Reading a nanobody interface on a HEPN domain-containing protein

The target was a HEPN domain-containing protein; the stretch used here may be only one domain of it.

Target sequence: MNQDKIIKDLVCKWIKKAKNDLLSAERELSFEDPITDVVCFHCQQSAEKYLKAFLVHHQVYFPMTHRILELLELCATIDLSFREELEDADILTDYAVELRYPDIWLETGIEESKEALEIAKKVKEFVLKKLGVESDKNTKQNQT

Starting nanobody sequence: EVQLVESGGGLVQAGGSLRLSCVASGITYSHHIKAWYRQPPGNERDWVATIGRYKTKYADSVKGRFTVSRDNAKNTLYLQMNSLEPEDTATYYCWDGYYDIWGQGTLVTVSS

Everything below, structures and outcomes alike, was computed; no binding was measured in an assay. Residues are numbered straight along each chain, not by an antibody scheme.

The first candidate carried two mutations, K55→N in CDR2 and G97→T in CDR3. The binder's K55 lay against the target's L106 and hydrogen-bonded through its side chain to the backbone of E107, both in a target loop. G97 made only slight contact with V97 on a target helix. If I had to sum up K55→N with G97→T in a word, it'd be worse, as a prediction. N55 kept both of K55's contacts, while T97 brushed the target's V97, R100 and I104. Nearby, T50 and K57 lost hydrogen bonds to the target's backbone, and W95 lost its contact with V97. Perhaps the bulkier T97 disturbed its surroundings, but the pair was not separated. The starting design stayed the best.

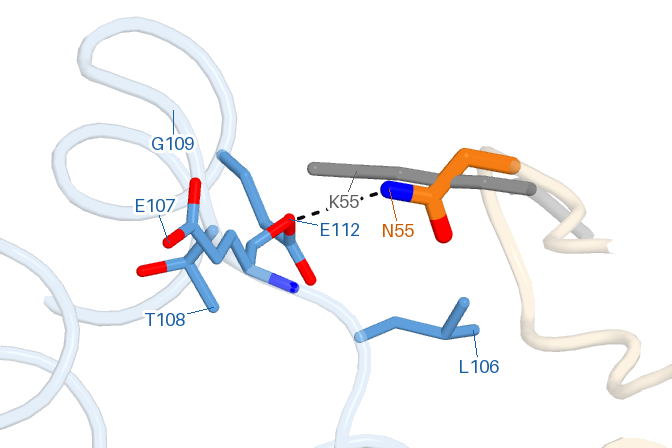
Close-up of K55→N, with the old side chain in gray, the new one in orange and the target's L106, E107, T108, G109 and E112 in blue. Throughout, dashed lines are the polar contacts of just the one model drawn; the text counts only contacts that most of the models share.

The next candidate carried A35→Y in CDR1 and T56→M in CDR2. Both old residues were small and sat at the edge of things: A35 lightly touched the target's I104, and T56 lightly touched L106. As a result of A35→Y and T56→M, predicted affinity decreased by a large margin. The model no longer placed the binder reliably, so there were no new contacts to read. A likely reason is size, since both mutations put a much larger side chain where a small one had been. The best design so far was unchanged.

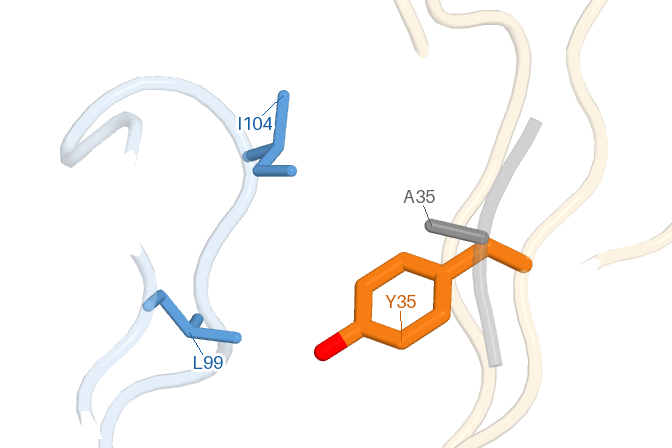
Close-up of A35→Y with the target's L99 and I104.

Then came Y54→F and T56→S, both in CDR2. Y54 rested on the target's E112 and hydrogen-bonded to E115, two acids on one helix; T56 again only grazed L106. What Y54→F and T56→S did, basically, was leave predicted binding as it was. F54 still rested on E112 but, having no hydroxyl, lost the bond to E115. The binder's R53 formed a salt bridge with E115 instead, which may have made up for the loss. S56 touched L106 as lightly as T56 had. Neither mutation was carried forward.

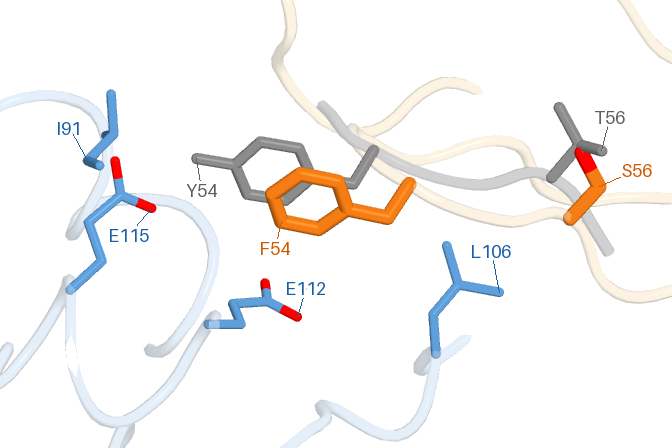
Close-up of Y54→F and T56→S with the target's I91, L106, E112 and E115.

The next candidate brought K55→N back, this time with K57→S, also in CDR2. K55 had the contacts with L106 and E107 described earlier. K57 lay against L106, and its side chain hydrogen-bonded to the backbone of W105. For the binder carrying K55→N and K57→S, the association with the target was predicted to be favored over the best design so far. N55 held its bond to the backbone of E107 and now lay against that residue. S57 bonded to the same backbone and touched W105. I33 gained contact with L106, though T50 lost its own contact there and a hydrogen bond to I104. Short polar side chains seem to suit this loop, where backbone groups are within reach. Both mutations were kept.

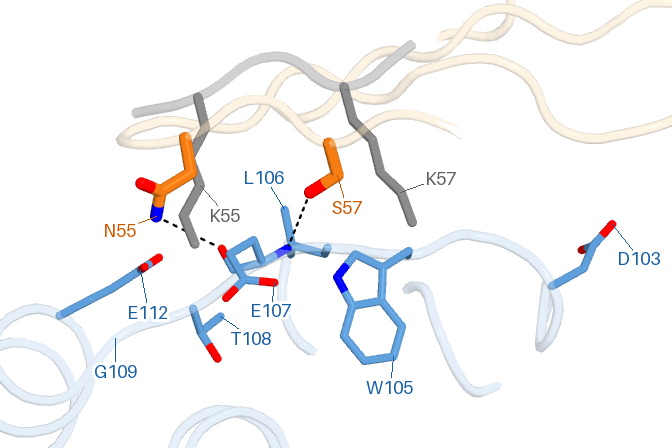
Close-up of K55→N and K57→S with the target's D103, W105, L106, E107, T108, G109 and E112.

On that design, three mutations were made together: I33→N in CDR1, with T50→V and R53→W in CDR2. I33 lay against the target's D94 and L106, and its backbone hydrogen-bonded to D94. T50 touched I104 and bonded through its side chain to the backbone of W105. R53 rested on I91. The effect of I33→N, T50→V and R53→W on binding was predicted to be strongly negative. No dependable pose came out. Asparagine is polar where isoleucine was greasy, and valine cannot make threonine's hydrogen bond, so either could have hurt; the trio doesn't say which did. All three were dropped.

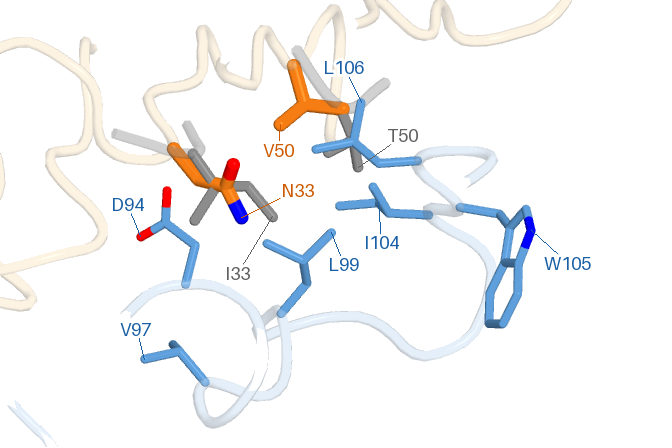
Close-up of I33→N and T50→V with the target's D94, V97, L99, I104, W105 and L106.

Position 33 was mutated again in the next candidate, I33→R, along with Y98→H in CDR3. I33 had the same contacts as before, and Y98 lay against the target's R67 and T93. If I had to sum up I33→R with Y98→H in a word, it'd be worse, again as a prediction. That was not for want of contacts: R33 kept the backbone bond to D94 and formed salt bridges with E98 and E112, while H98 hydrogen-bonded to D90 and D94. Against this, H32 lost its contact with D94. The gain in charge pairing evidently didn't pay for what was given up, though the contacts don't show exactly why. Neither mutation was kept.

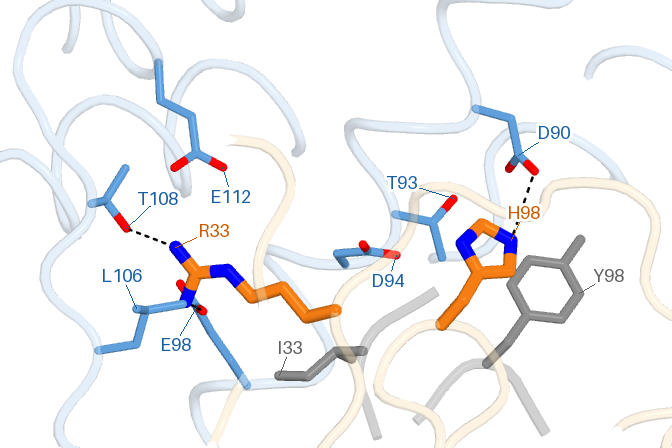
Close-up of I33→R and Y98→H with the target's D90, T93, D94, E98, L106, T108 and E112.

The next candidate combined Y54→I and N55→L in CDR2 with Y98→E in CDR3. Y54 touched E112 and bonded to E115, N55 held E107 by its backbone, and Y98 lay against R67 and T93. As a result of Y54→I, N55→L and Y98→E, predicted affinity decreased sharply, and the model lost a reliable pose. Leucine at 55 cannot hydrogen-bond through its side chain as asparagine did, which is one plausible cause. A new negative charge at 98, near the target's D90, is another. The best design so far kept its Y54, N55 and Y98.

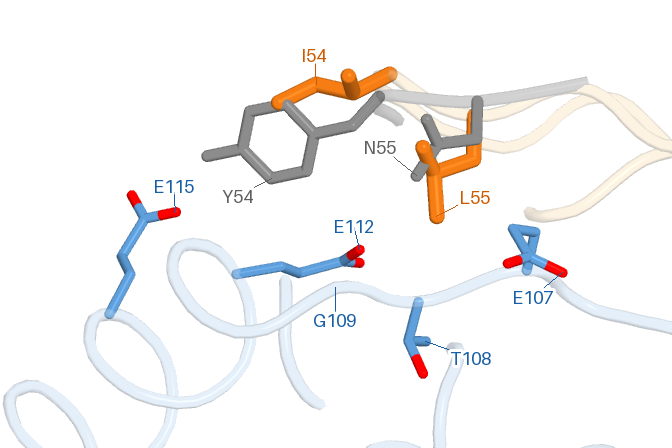
Close-up of N55→L and Y54→I, laid onto the earlier design's pose, with the target's E107, T108, G109, E112 and E115.

Three positively charged residues came next: H32→K and I33→K in CDR1, and Y54→R in CDR2. H32 lay between the target's D90 and D94 and hydrogen-bonded to both; I33 and Y54 had the contacts already given. With so many acids nearby, the added charge might look attractive on paper. What H32→K, I33→K and Y54→R did, basically, was reduce predicted binding, and by a lot. No trustworthy pose remained, so the contacts can't explain it. One inference is that charge at 33 was a poor exchange for a greasy side chain. None of the three was kept.

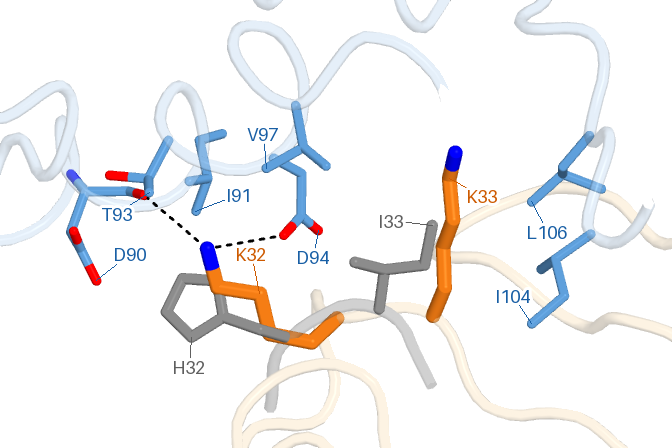
Close-up of H32→K and I33→K with the target's D90, I91, T93, D94, V97, I104 and L106.

The next candidate swapped one greasy residue for another at two places, I33→L in CDR1 and W95→L in CDR3. I33 touched D94 and L106, while W95 lay against the target's V97, Y101 and I104. For the binder carrying I33→L and W95→L, the association with the target was predicted to be favored over the best design so far. L33 kept its backbone bond to D94 and now reached V97 and I104 as well as L106. L95 kept only Y101. It looks as if L33 took over the greasy surface that the smaller L95 gave up. N55 also gained a hydrogen bond to E112. Both mutations were carried forward, though their separate shares are unknown.

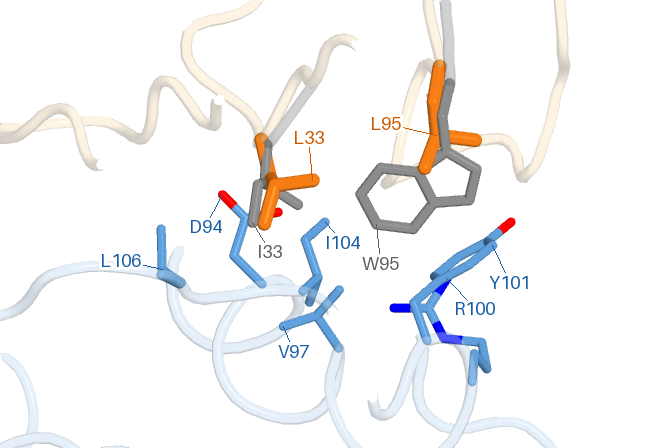
Close-up of I33→L and W95→L with the target's D94, V97, R100, Y101, I104 and L106.

Next came Y29→P and H31→N in CDR1 with Y54→L in CDR2. By now Y29 had no steady contact with the target, and H31 only grazed D94. Y54 still touched E112 and bonded to E115. The effect of Y29→P, H31→N and Y54→L on binding was predicted to be positive. P29 and N31 met the target no more than their predecessors had. L54 stayed against E112 without the bond to E115, and R53 formed a salt bridge with E115, as it had beside F54. The loss of D100's salt bridge with R67 went the other way, so the contacts don't fully account for the gain. All three mutations were kept.

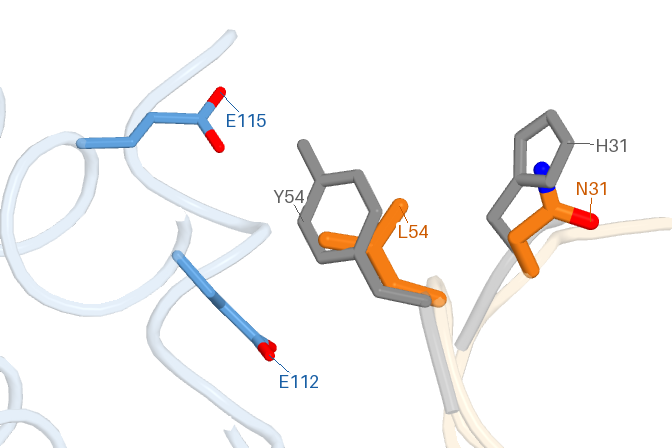
Close-up of Y54→L and H31→N with the target's E112 and E115.

The following candidate carried T56→S in CDR2 with G97→S and Y99→L in CDR3. T56 and Y99 made only passing contact with E107 and R67, while G97 hydrogen-bonded through its backbone to R100. If I had to sum up T56→S, G97→S and Y99→L in a word, it'd be neutral, as predictions go. S97 gave up the bond to R100 but lay against Y101, while D100 lost its own contact with Y101. S56 and L99 touched the target as faintly as before. Small gains and losses may have cancelled out. The best design so far stood without these mutations.

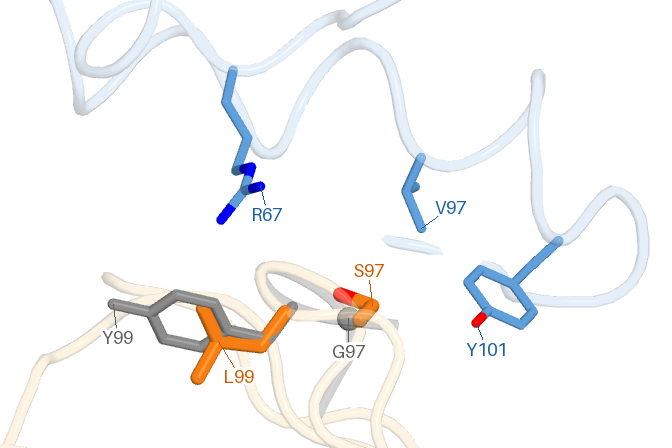
Close-up of G97→S and Y99→L with the target's R67, V97 and Y101.

L33→N in CDR1 was then paired with Y99→Q in CDR3. L33 lay against D94, V97, I104 and L106 and bonded to D94 through its backbone; Y99 only grazed R67. As a result of L33→N and Y99→Q, predicted affinity decreased by a large margin. This time the pose survived and could be read. N33 kept the backbone bond to D94 and gained a side-chain bond to the backbone of I104, but of its packing only I104 was left. Since Y99 had done so little, the loss of greasy contact at 33 is the likelier cause. Both mutations were dropped.

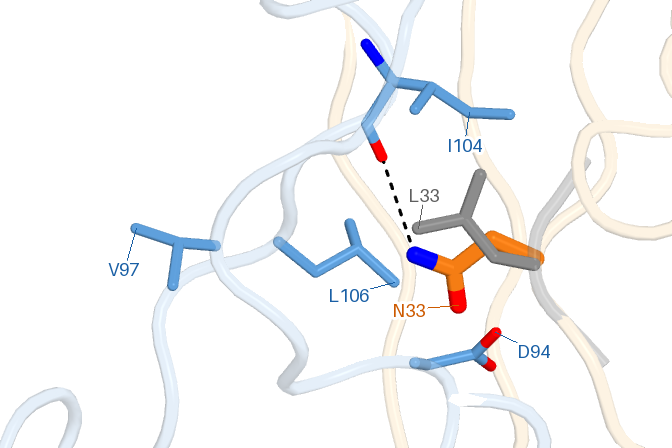
Close-up of L33→N with the target's D94, V97, I104 and L106.

Two CDR2 neighbors were mutated next, L54→R and N55→G. L54 rested on E112. N55 bonded to the backbone of E107, lay against that residue and hydrogen-bonded to E112. What L54→R and N55→G did, basically, was reduce predicted binding. R54 stayed on E112 and added a salt bridge with E115, but G55, with no side chain to offer, had no steady contact at all. The lost asparagine bonds probably outweighed the new salt bridge. L54 and N55 stayed in the best design.

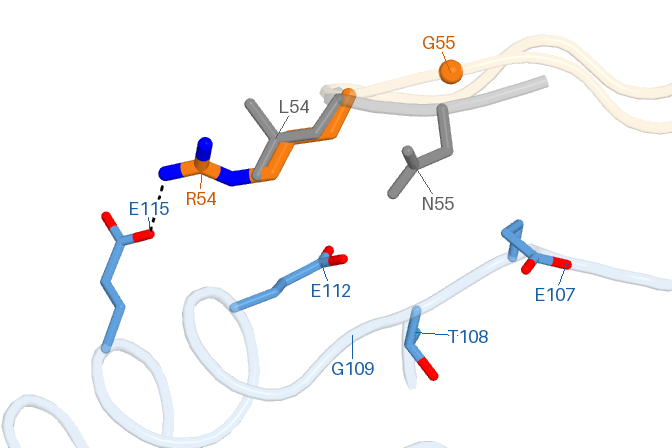
Close-up of N55→G and L54→R with the target's E107, T108, G109, E112 and E115.

The next candidate carried N31→V in CDR1 and S57→P in CDR2. N31 barely met D94, and S57 hydrogen-bonded through its side chain to the backbone of W105. For the binder carrying N31→V and S57→P, the association with the target was predicted to be disfavored relative to the best design so far. V31 was as marginal as N31. P57 lay against W105 and E107 but could not replace serine's hydrogen bond, and N55 lost its bond to E112. The missing bonds are a reasonable suspect. Neither mutation was kept.

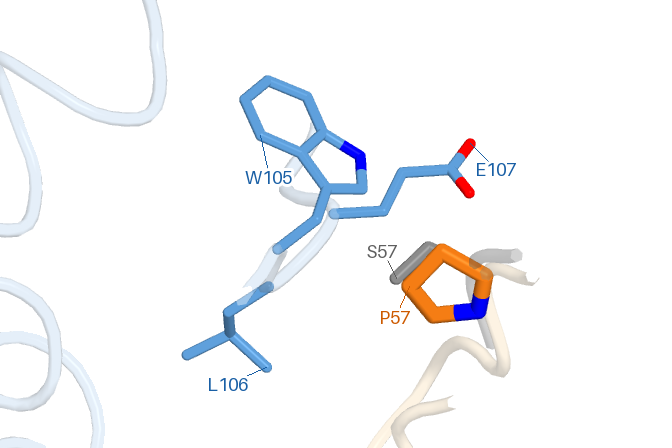
Close-up of S57→P with the target's W105, L106 and E107.

The last candidate paired N31→Q in CDR1 with G97→L in CDR3. N31 again barely met D94, and G97's backbone bonded to R100. The effect of N31→Q and G97→L on binding was predicted to be negative. L97 kept the bond to R100 and added contact with V97, Y101 and I104, which sounds like an improvement. But T50 lost its hydrogen bond to the backbone of W105, and D100 lost its contact with Y101. The larger side chain may have cost its neighbors more than it gained. Neither mutation was kept.

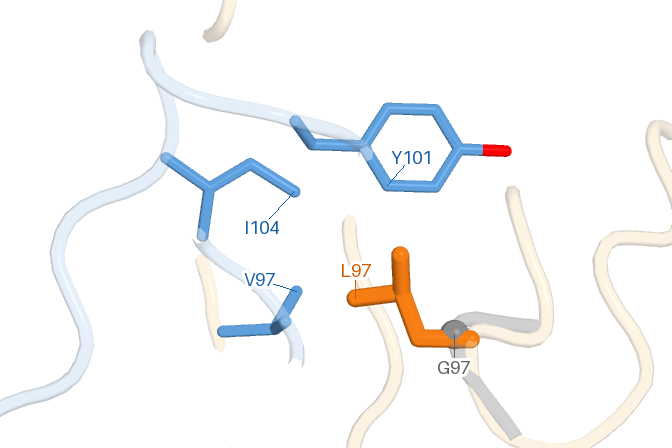
Close-up of G97→L with the target's V97, Y101 and I104.

The overall best was therefore the design that combined K55→N, K57→S, I33→L, W95→L, Y29→P, H31→N and Y54→L. It was predicted to bind far better than the start, with a confidently modelled interface.

Final nanobody sequence: EVQLVESGGGLVQAGGSLRLSCVASGITPSNHLKAWYRQPPGNERDWVATIGRLNTSYADSVKGRFTVSRDNAKNTLYLQMNSLEPEDTATYYCLDGYYDIWGQGTLVTVSS

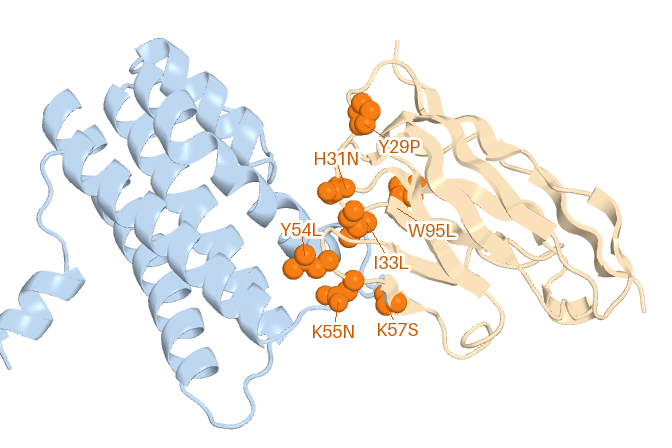
The whole final complex, with the target in pale blue, the binder in pale orange and the side chains that differ from the start as orange spheres.

What does this target want from a binder, going by the predictions? At 33 they favored a greasy, mid-sized side chain, ideally leucine, set against V97, I104 and L106; asparagine, arginine and lysine all appeared in losing candidates, even when they found new polar partners. At 55 they favored asparagine, which reached the backbone of E107, over leucine or glycine. Serine at 57 did a similar job on the same loop, and proline there went with a loss. At 54, a side chain resting on E112 was enough: phenylalanine held level and leucine came in with a gain, while R53 could deal with E115.

In CDR3, leucine at 95 was accepted alongside L33. Position 97 is best kept small, as serine was neutral in company while threonine and leucine came with losses. Y98, beside R67, D90 and T93, is worth keeping, though its replacements were only tried in combination. So is H32 between D90 and D94, with the same doubt. D100, which pairs with the target's R100, was never varied. Above all, avoid bulk where the binder is small, as at 35, and don't trade greasy contact at 33 for charge simply because the target has acids nearby.